Reading the interface of a nanobody against a heavy-metal-associated domain protein

The target is a heavy-metal-associated domain-containing protein from Capnocytophaga leadbetteri. Its sequence, possibly a single domain: MKTRILLWVVLSFLGLATVNAQQAPNKSKKVTFAVGGNCEQCKARIEKAAYKVKGVKSANWDIKSGNMTLIFDERKCSEADVQKAIAKVGHDAGKERADDEVYNKLHQCCLYERLP

Our starting binder, a nanobody of 126 residues: EVQLVESGGGLVQAGGSLRLFCAASGFTIDYRRMAWLRQAPGKRREWVADIRSADYTNYADSVKDRFTISRDNAKNTVSLQMNSLKPEDTAIYFCARVYNFYTPEELTGDDAILYWGQGTQVTVSS

The site is mostly loops, including the target's Val35 to Cys39, Ile63 to Ser65 and Leu111 to Pro116, with some strand and helix alongside. Every structure and outcome here comes from computation, and none from measurement. Numbering runs sequentially along each chain, and residues belong to the binder unless identified as the target's.

Assume we change asparagine 58 to aspartate and leucine 114 to asparagine. Is binding predicted to drop? Yes, it is. Asn58, in the CDR2 loop, hydrogen-bonds to the backbone of target Lys64, while Leu114, in CDR3, grazes target Glu113. Aspartate's side chain cannot donate a hydrogen bond, which may matter, but the mutant cannot be placed reliably.

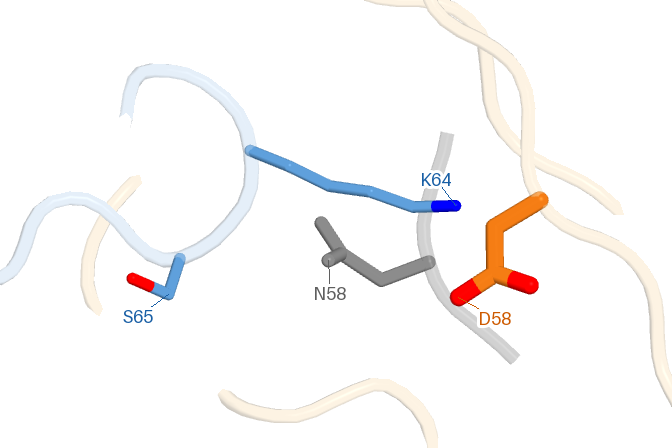
Asparagine 58 to aspartate near target Lys64 and Ser65, with the old side chain gray, the new orange and target residues blue. Here and below, any dashes link polar atoms that lie close in one sampled model; the description keeps to bonds found in a majority of the models.

Would tyrosine 99 to arginine with phenylalanine 101 to tyrosine be a step backward? Yes, predicted binding worsens. These CDR3 rings cover a broad surface: Tyr99 lies along target Glu113 to Pro116, and Phe101 against a patch including target Ala34, Val35 and Leu115. Added polarity may suit it poorly, though we have no dependable structure to check.

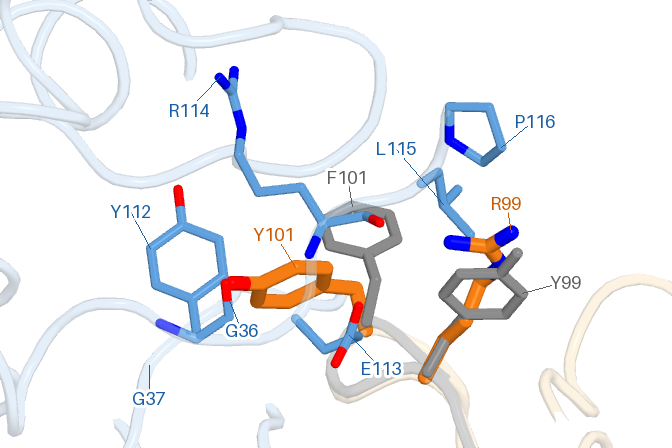
Tyrosine 99 to arginine and phenylalanine 101 to tyrosine, overlaid on the earlier pose near target Tyr112 to Pro116.

Would a mutant with asparagine 58 to serine and phenylalanine 101 to tyrosine bind less well? Yes, the prediction says, and its placement is uncertain. Serine may fall short of target Lys64, while tyrosine brings a hydroxyl to a largely nonpolar patch.

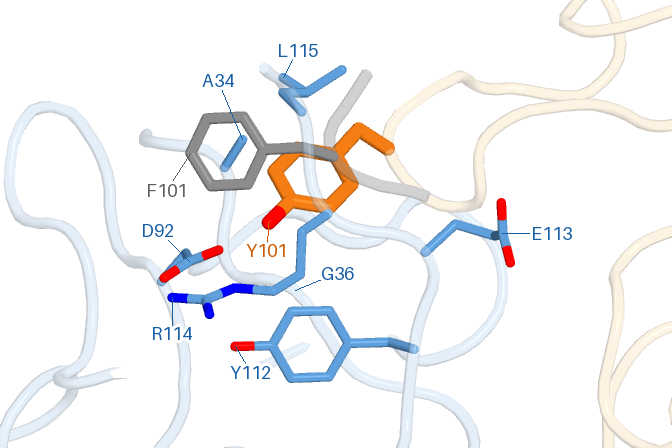
Phenylalanine 101 to tyrosine near target Ala34, Asp92 and Leu115.

Does phenylalanine 101 to proline with isoleucine 113 to valine weaken or strengthen the association? It is predicted to weaken it, leaving no trustworthy arrangement. Ile113, in CDR3, has no lasting target contact, so suspicion falls on proline, which removes the aromatic ring and constrains the backbone.

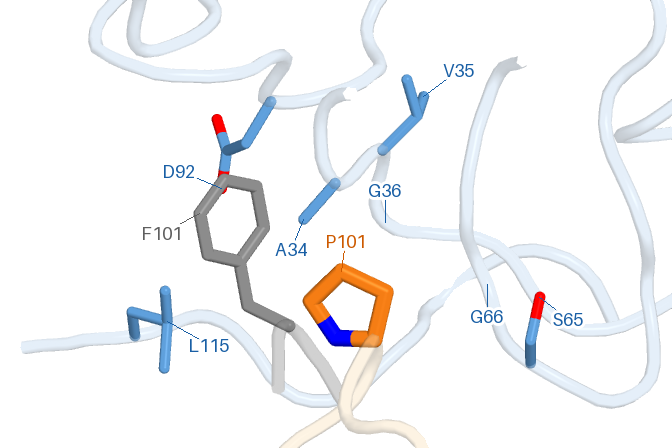
Phenylalanine 101 to proline near target Ala34, Val35 and Leu115.

Suppose we change asparagine 58 to glycine and phenylalanine 101 to threonine. Is binding predicted to drop? Yes, and the start remains the running best. The new contacts are unresolved, but glycine has no side chain to offer target Lys64, and threonine is probably too small and polar to replace the ring.

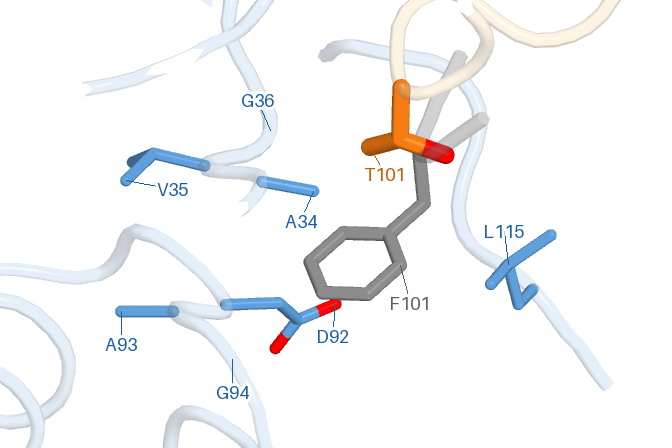
Phenylalanine 101 to threonine near target Ala34, Asp92 and Leu115.

Would tyrosine 31 to asparagine with leucine 114 to valine set us back? No, it is a predicted step forward, and both mutations stay. In CDR1, packing against target Gln108 and Cys109 gives way to a hydrogen bond with that glutamine's backbone. Val114 still only brushes target Glu113, which loses its salt bridge to Arg32 and its packing with Asn100. These contacts do not readily explain the gain.

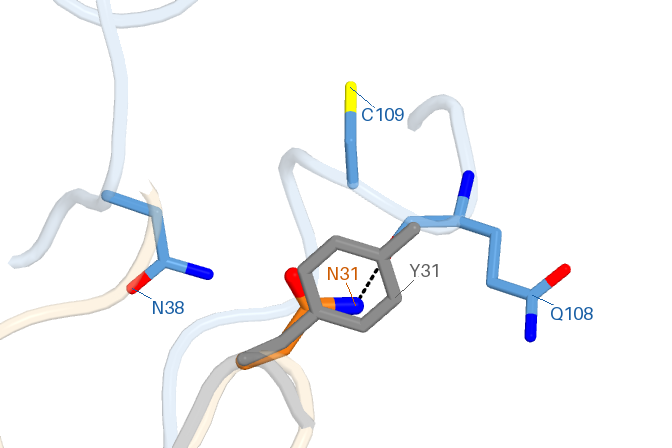
Tyrosine 31 to asparagine near target Asn38, Gln108 and Cys109.

Would a mutant with tyrosine 56 to phenylalanine and tyrosine 99 to arginine bind less well than the running best? Yes, far less well by prediction. In CDR2, Tyr56 hydrogen-bonds to target Glu40, and phenylalanine lacks the necessary hydroxyl. Arginine could also be repelled by target Arg114. Without a reliable structure, both remain suspects.

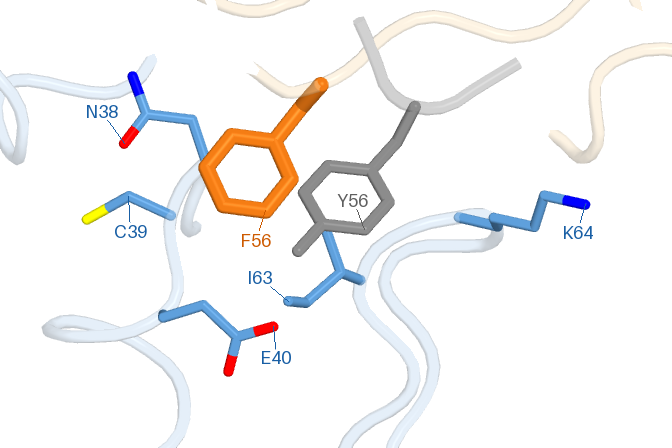
Tyrosine 56 to phenylalanine near target Glu40, Ile63 and Lys64.

Does aspartate 55 to glycine with tyrosine 102 to phenylalanine weaken or strengthen the association? It is predicted to strengthen it, so we carry both forward. Position 55, in CDR2, has no steady target contact either way, and both rings at 102, in CDR3, rest on target Leu115. Arg52 even loses its bond to the backbone of target Ser65. The contacts leave the gain unexplained; perhaps glycine eases a turn, or leucine prefers a less polar neighbor.

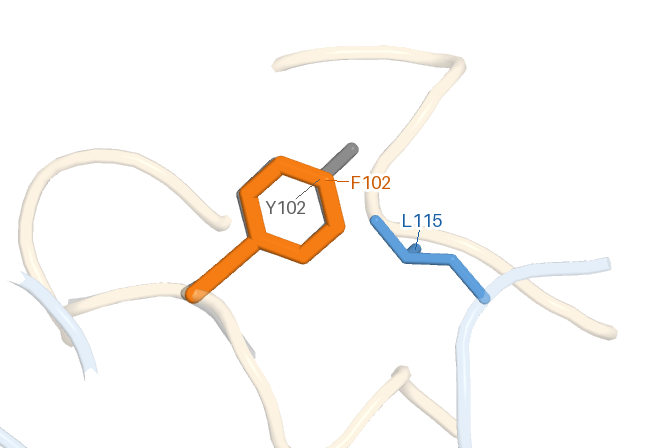
Tyrosine 102 to phenylalanine beside target Leu115.

Assume we change asparagine 58 to aspartate and proline 104 to leucine. Is binding predicted to drop? Yes, steeply, with no settled placement. Aspartate may forfeit the backbone bond to target Lys64, and replacing Pro104, which sits against target Ser65, could loosen CDR3.

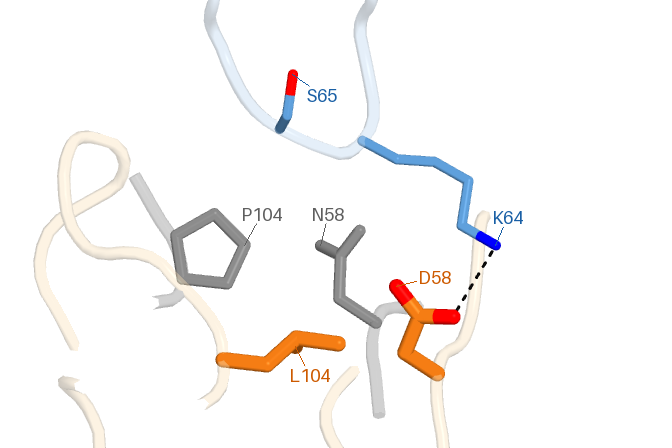
Asparagine 58 to aspartate and proline 104 to leucine near target Lys64 and Ser65.

Would tyrosine 56 to asparagine with tyrosine 99 to tryptophan be a step backward? Yes, predicted binding worsens greatly. The geometry is uncertain, but asparagine probably cannot cover target Ile63 and Lys64 as the ring does, and tryptophan may crowd the loop around target Arg114.

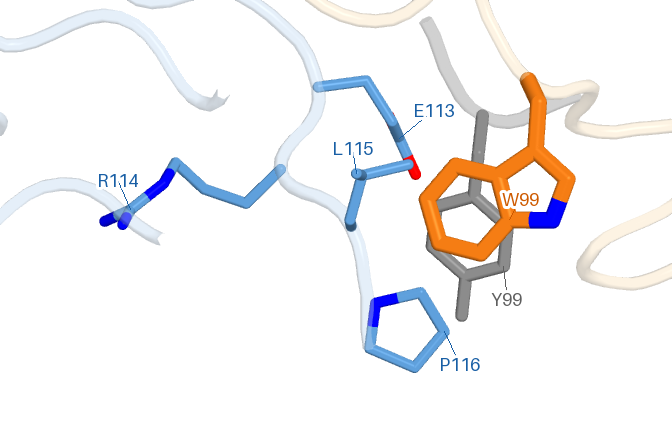
Tyrosine 99 to tryptophan beside target Glu113 to Pro116.

Would a mutant with phenylalanine 101 to tyrosine and proline 104 to valine bind less well? Yes, its computed binding is far weaker. Tyr101 hydrogen-bonds to target Asp92 and the backbone of target Leu115, but leaves target Ala34 and Val35. Val104 loses touch with target Ser65, though Arg52 regains its bond there. Meanwhile Asn100 loses its bonds to target Asn38 and Glu113. New hydrogen bonds apparently need not repay a disturbed CDR3.

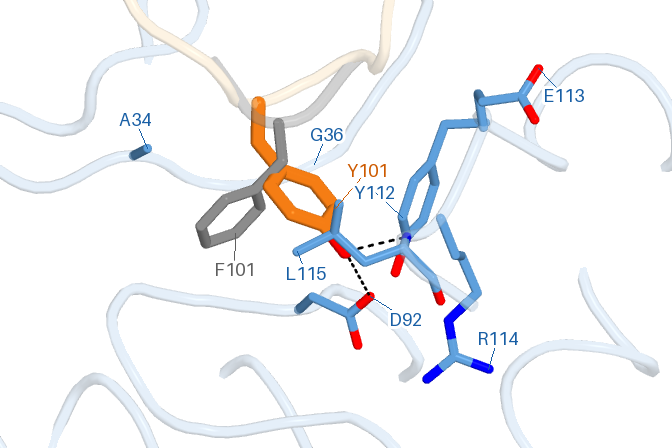
Phenylalanine 101 to tyrosine near target Gly36, Asp92 and Leu115.

Does arginine 97 to leucine with phenylalanine 102 to glycine weaken or strengthen the association? It is predicted to weaken it severely. No dependable complex emerges, but leucine cannot keep this CDR3 arginine's salt bridge with target Glu113, and glycine has no ring to lay on target Leu115.

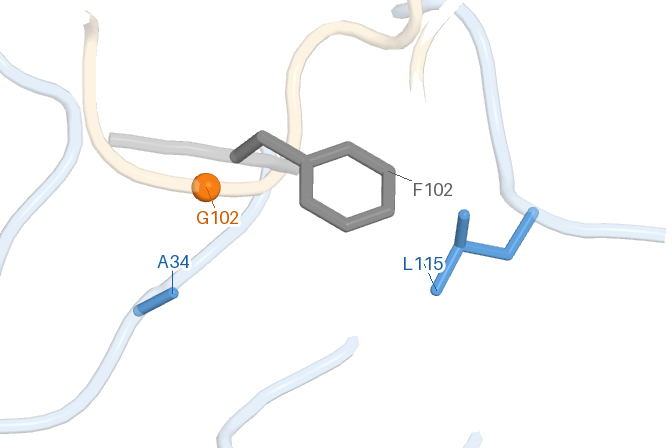
Phenylalanine 102 to glycine near target Ala34 and Leu115.

Suppose we change arginine 52 to lysine and phenylalanine 101 to isoleucine. Is binding predicted to drop? No, it is predicted to rise, and this becomes the running best. Lys52, in CDR2, keeps the backbone bonds to target Gly37 and Ile63 but drops the one to target Lys64. Ile101 covers a smaller patch, retaining target Ala34, Asp92 and Leu115. A nonpolar side chain seems sufficient without a ring, although reduced contact does not explain an improvement.

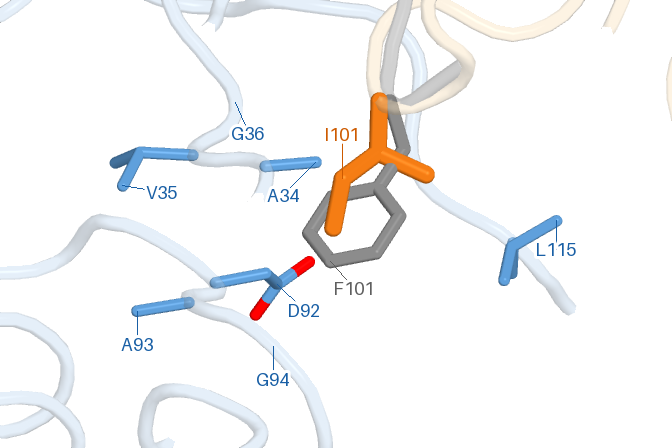
Phenylalanine 101 to isoleucine near target Ala34, Asp92 and Leu115.

Would tyrosine 99 to asparagine with valine 114 to lysine set us back? Yes, predicted binding falls sharply. Lys114 gains a salt bridge with target Glu113, and Asn99 bonds to the backbone of target Arg114. However, position 99 no longer covers target Glu113 and Pro116, Asn100 loses backbone bonds to target Gly37 and Glu113, and Ile101 leaves target Ala34. The tyrosine may help seat its neighbors.

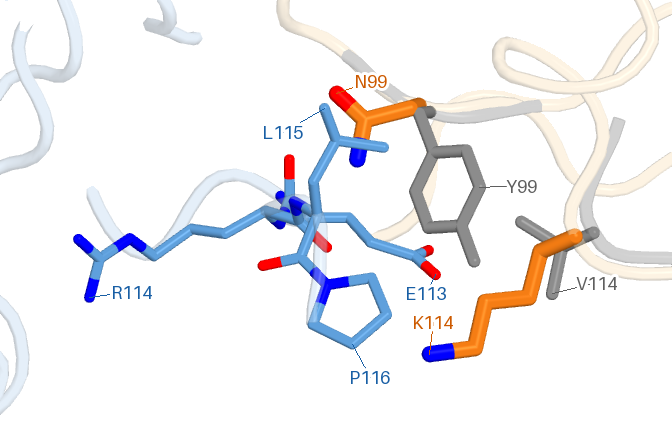
Tyrosine 99 to asparagine and valine 114 to lysine near target Glu113 to Pro116.

Would the threonine 103 to tyrosine mutant bind less well than the running best? No, it is expected to bind better, and we keep it. This CDR3 threonine only skims target Ser65 and Asn67. Tyrosine lies against the target's strand residues Ala34 and Asn67, hydrogen-bonding to the alanine's backbone and to the asparagine. Here a lone mutation earns the credit, probably by combining reach, a flat face and a hydroxyl.

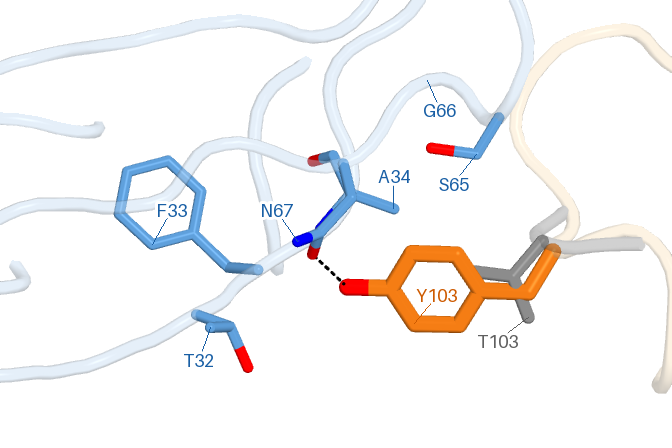
Threonine 103 to tyrosine near target Ala34, Ser65 and Asn67.

Does serine 53 to glutamine with tyrosine 103 to threonine weaken or strengthen the association? It weakens the predicted association. Gln53, in CDR2, keeps the hydrogen bond to target Asn38 and adds packing there, but Thr103 retains only packing against target Asn67. Undoing the tyrosine is the likely cost.

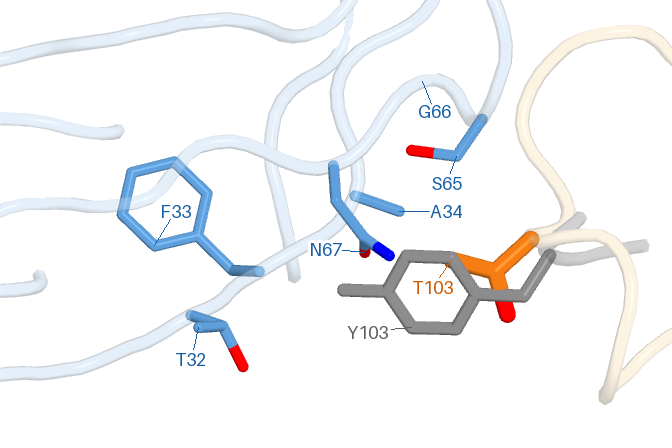
Tyrosine 103 to threonine near target Ala34 and Asn67.

Assume we change tyrosine 99 to aspartate and tyrosine 103 to histidine. Is binding predicted to drop? Yes, a long way, and the binder's position becomes uncertain. Aspartate would replace a ring with negative charge near target Glu113, and histidine may not span target Ala34 and Asn67.

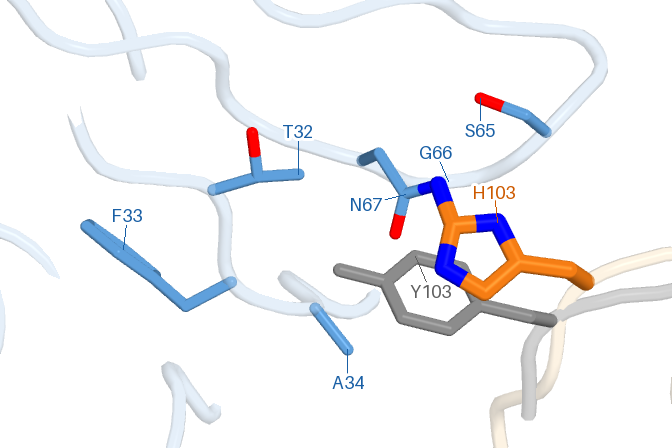
Tyrosine 103 to histidine near target Ala34 and Asn67.

Would alanine 54 to leucine with phenylalanine 102 to tyrosine be a step backward? Yes, predicted binding worsens. In CDR2, Ala54 hardly meets target Asn38, whereas leucine presses against target Cys39. Tyr102 still rests on target Leu115, but Tyr56 loses its bond to target Glu40, perhaps because the bulkier leucine shifts CDR2.

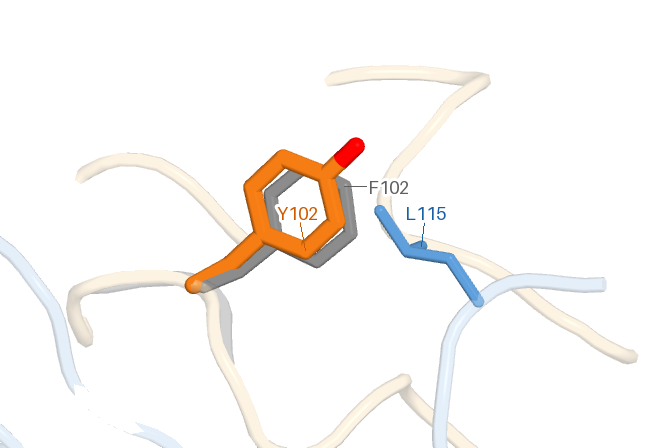
Phenylalanine 102 to tyrosine beside target Leu115.

The overall best, predicted to bind far better than the start, carries Asn31, Lys52, Gly55, Ile101, Phe102, Tyr103 and Val114. Its sequence: EVQLVESGGGLVQAGGSLRLFCAASGFTIDNRRMAWLRQAPGKRREWVADIKSAGYTNYADSVKDRFTISRDNAKNTVSLQMNSLKPEDTAIYFCARVYNIFYPEELTGDDAIVYWGQGTQVTVSS

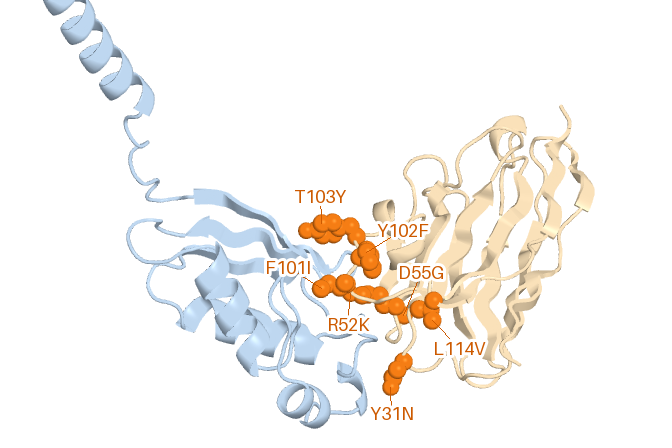
The final complex, with the target pale blue, the binder pale orange and side chains that differ from the start as orange spheres.

So what does this target want? In CDR3, the predictions favor a positive Arg97 opposite target Glu113, Tyr99 along the target's terminal loop, and Asn100 hydrogen-bonding to target Gly37, Asn38 and Glu113. They favor sizeable nonpolar side chains at 101 and 102 around target Leu115, tyrosine at 103 against the target's strands, and proline at 104. In CDR2, they favor hydrogen-bond donors: Lys52 and Asn58 for the target's backbone, Ser53 for target Asn38, and Tyr56 for target Glu40.

Only Tyr103 is tested alone, so the other preferences are less certain. With that caution, the predictions argue against replacing Tyr56, Asn58 or Tyr99, against tyrosine, threonine or proline at 101, and against gaining a new contact at the expense of the hydrogen bonds around Asn100.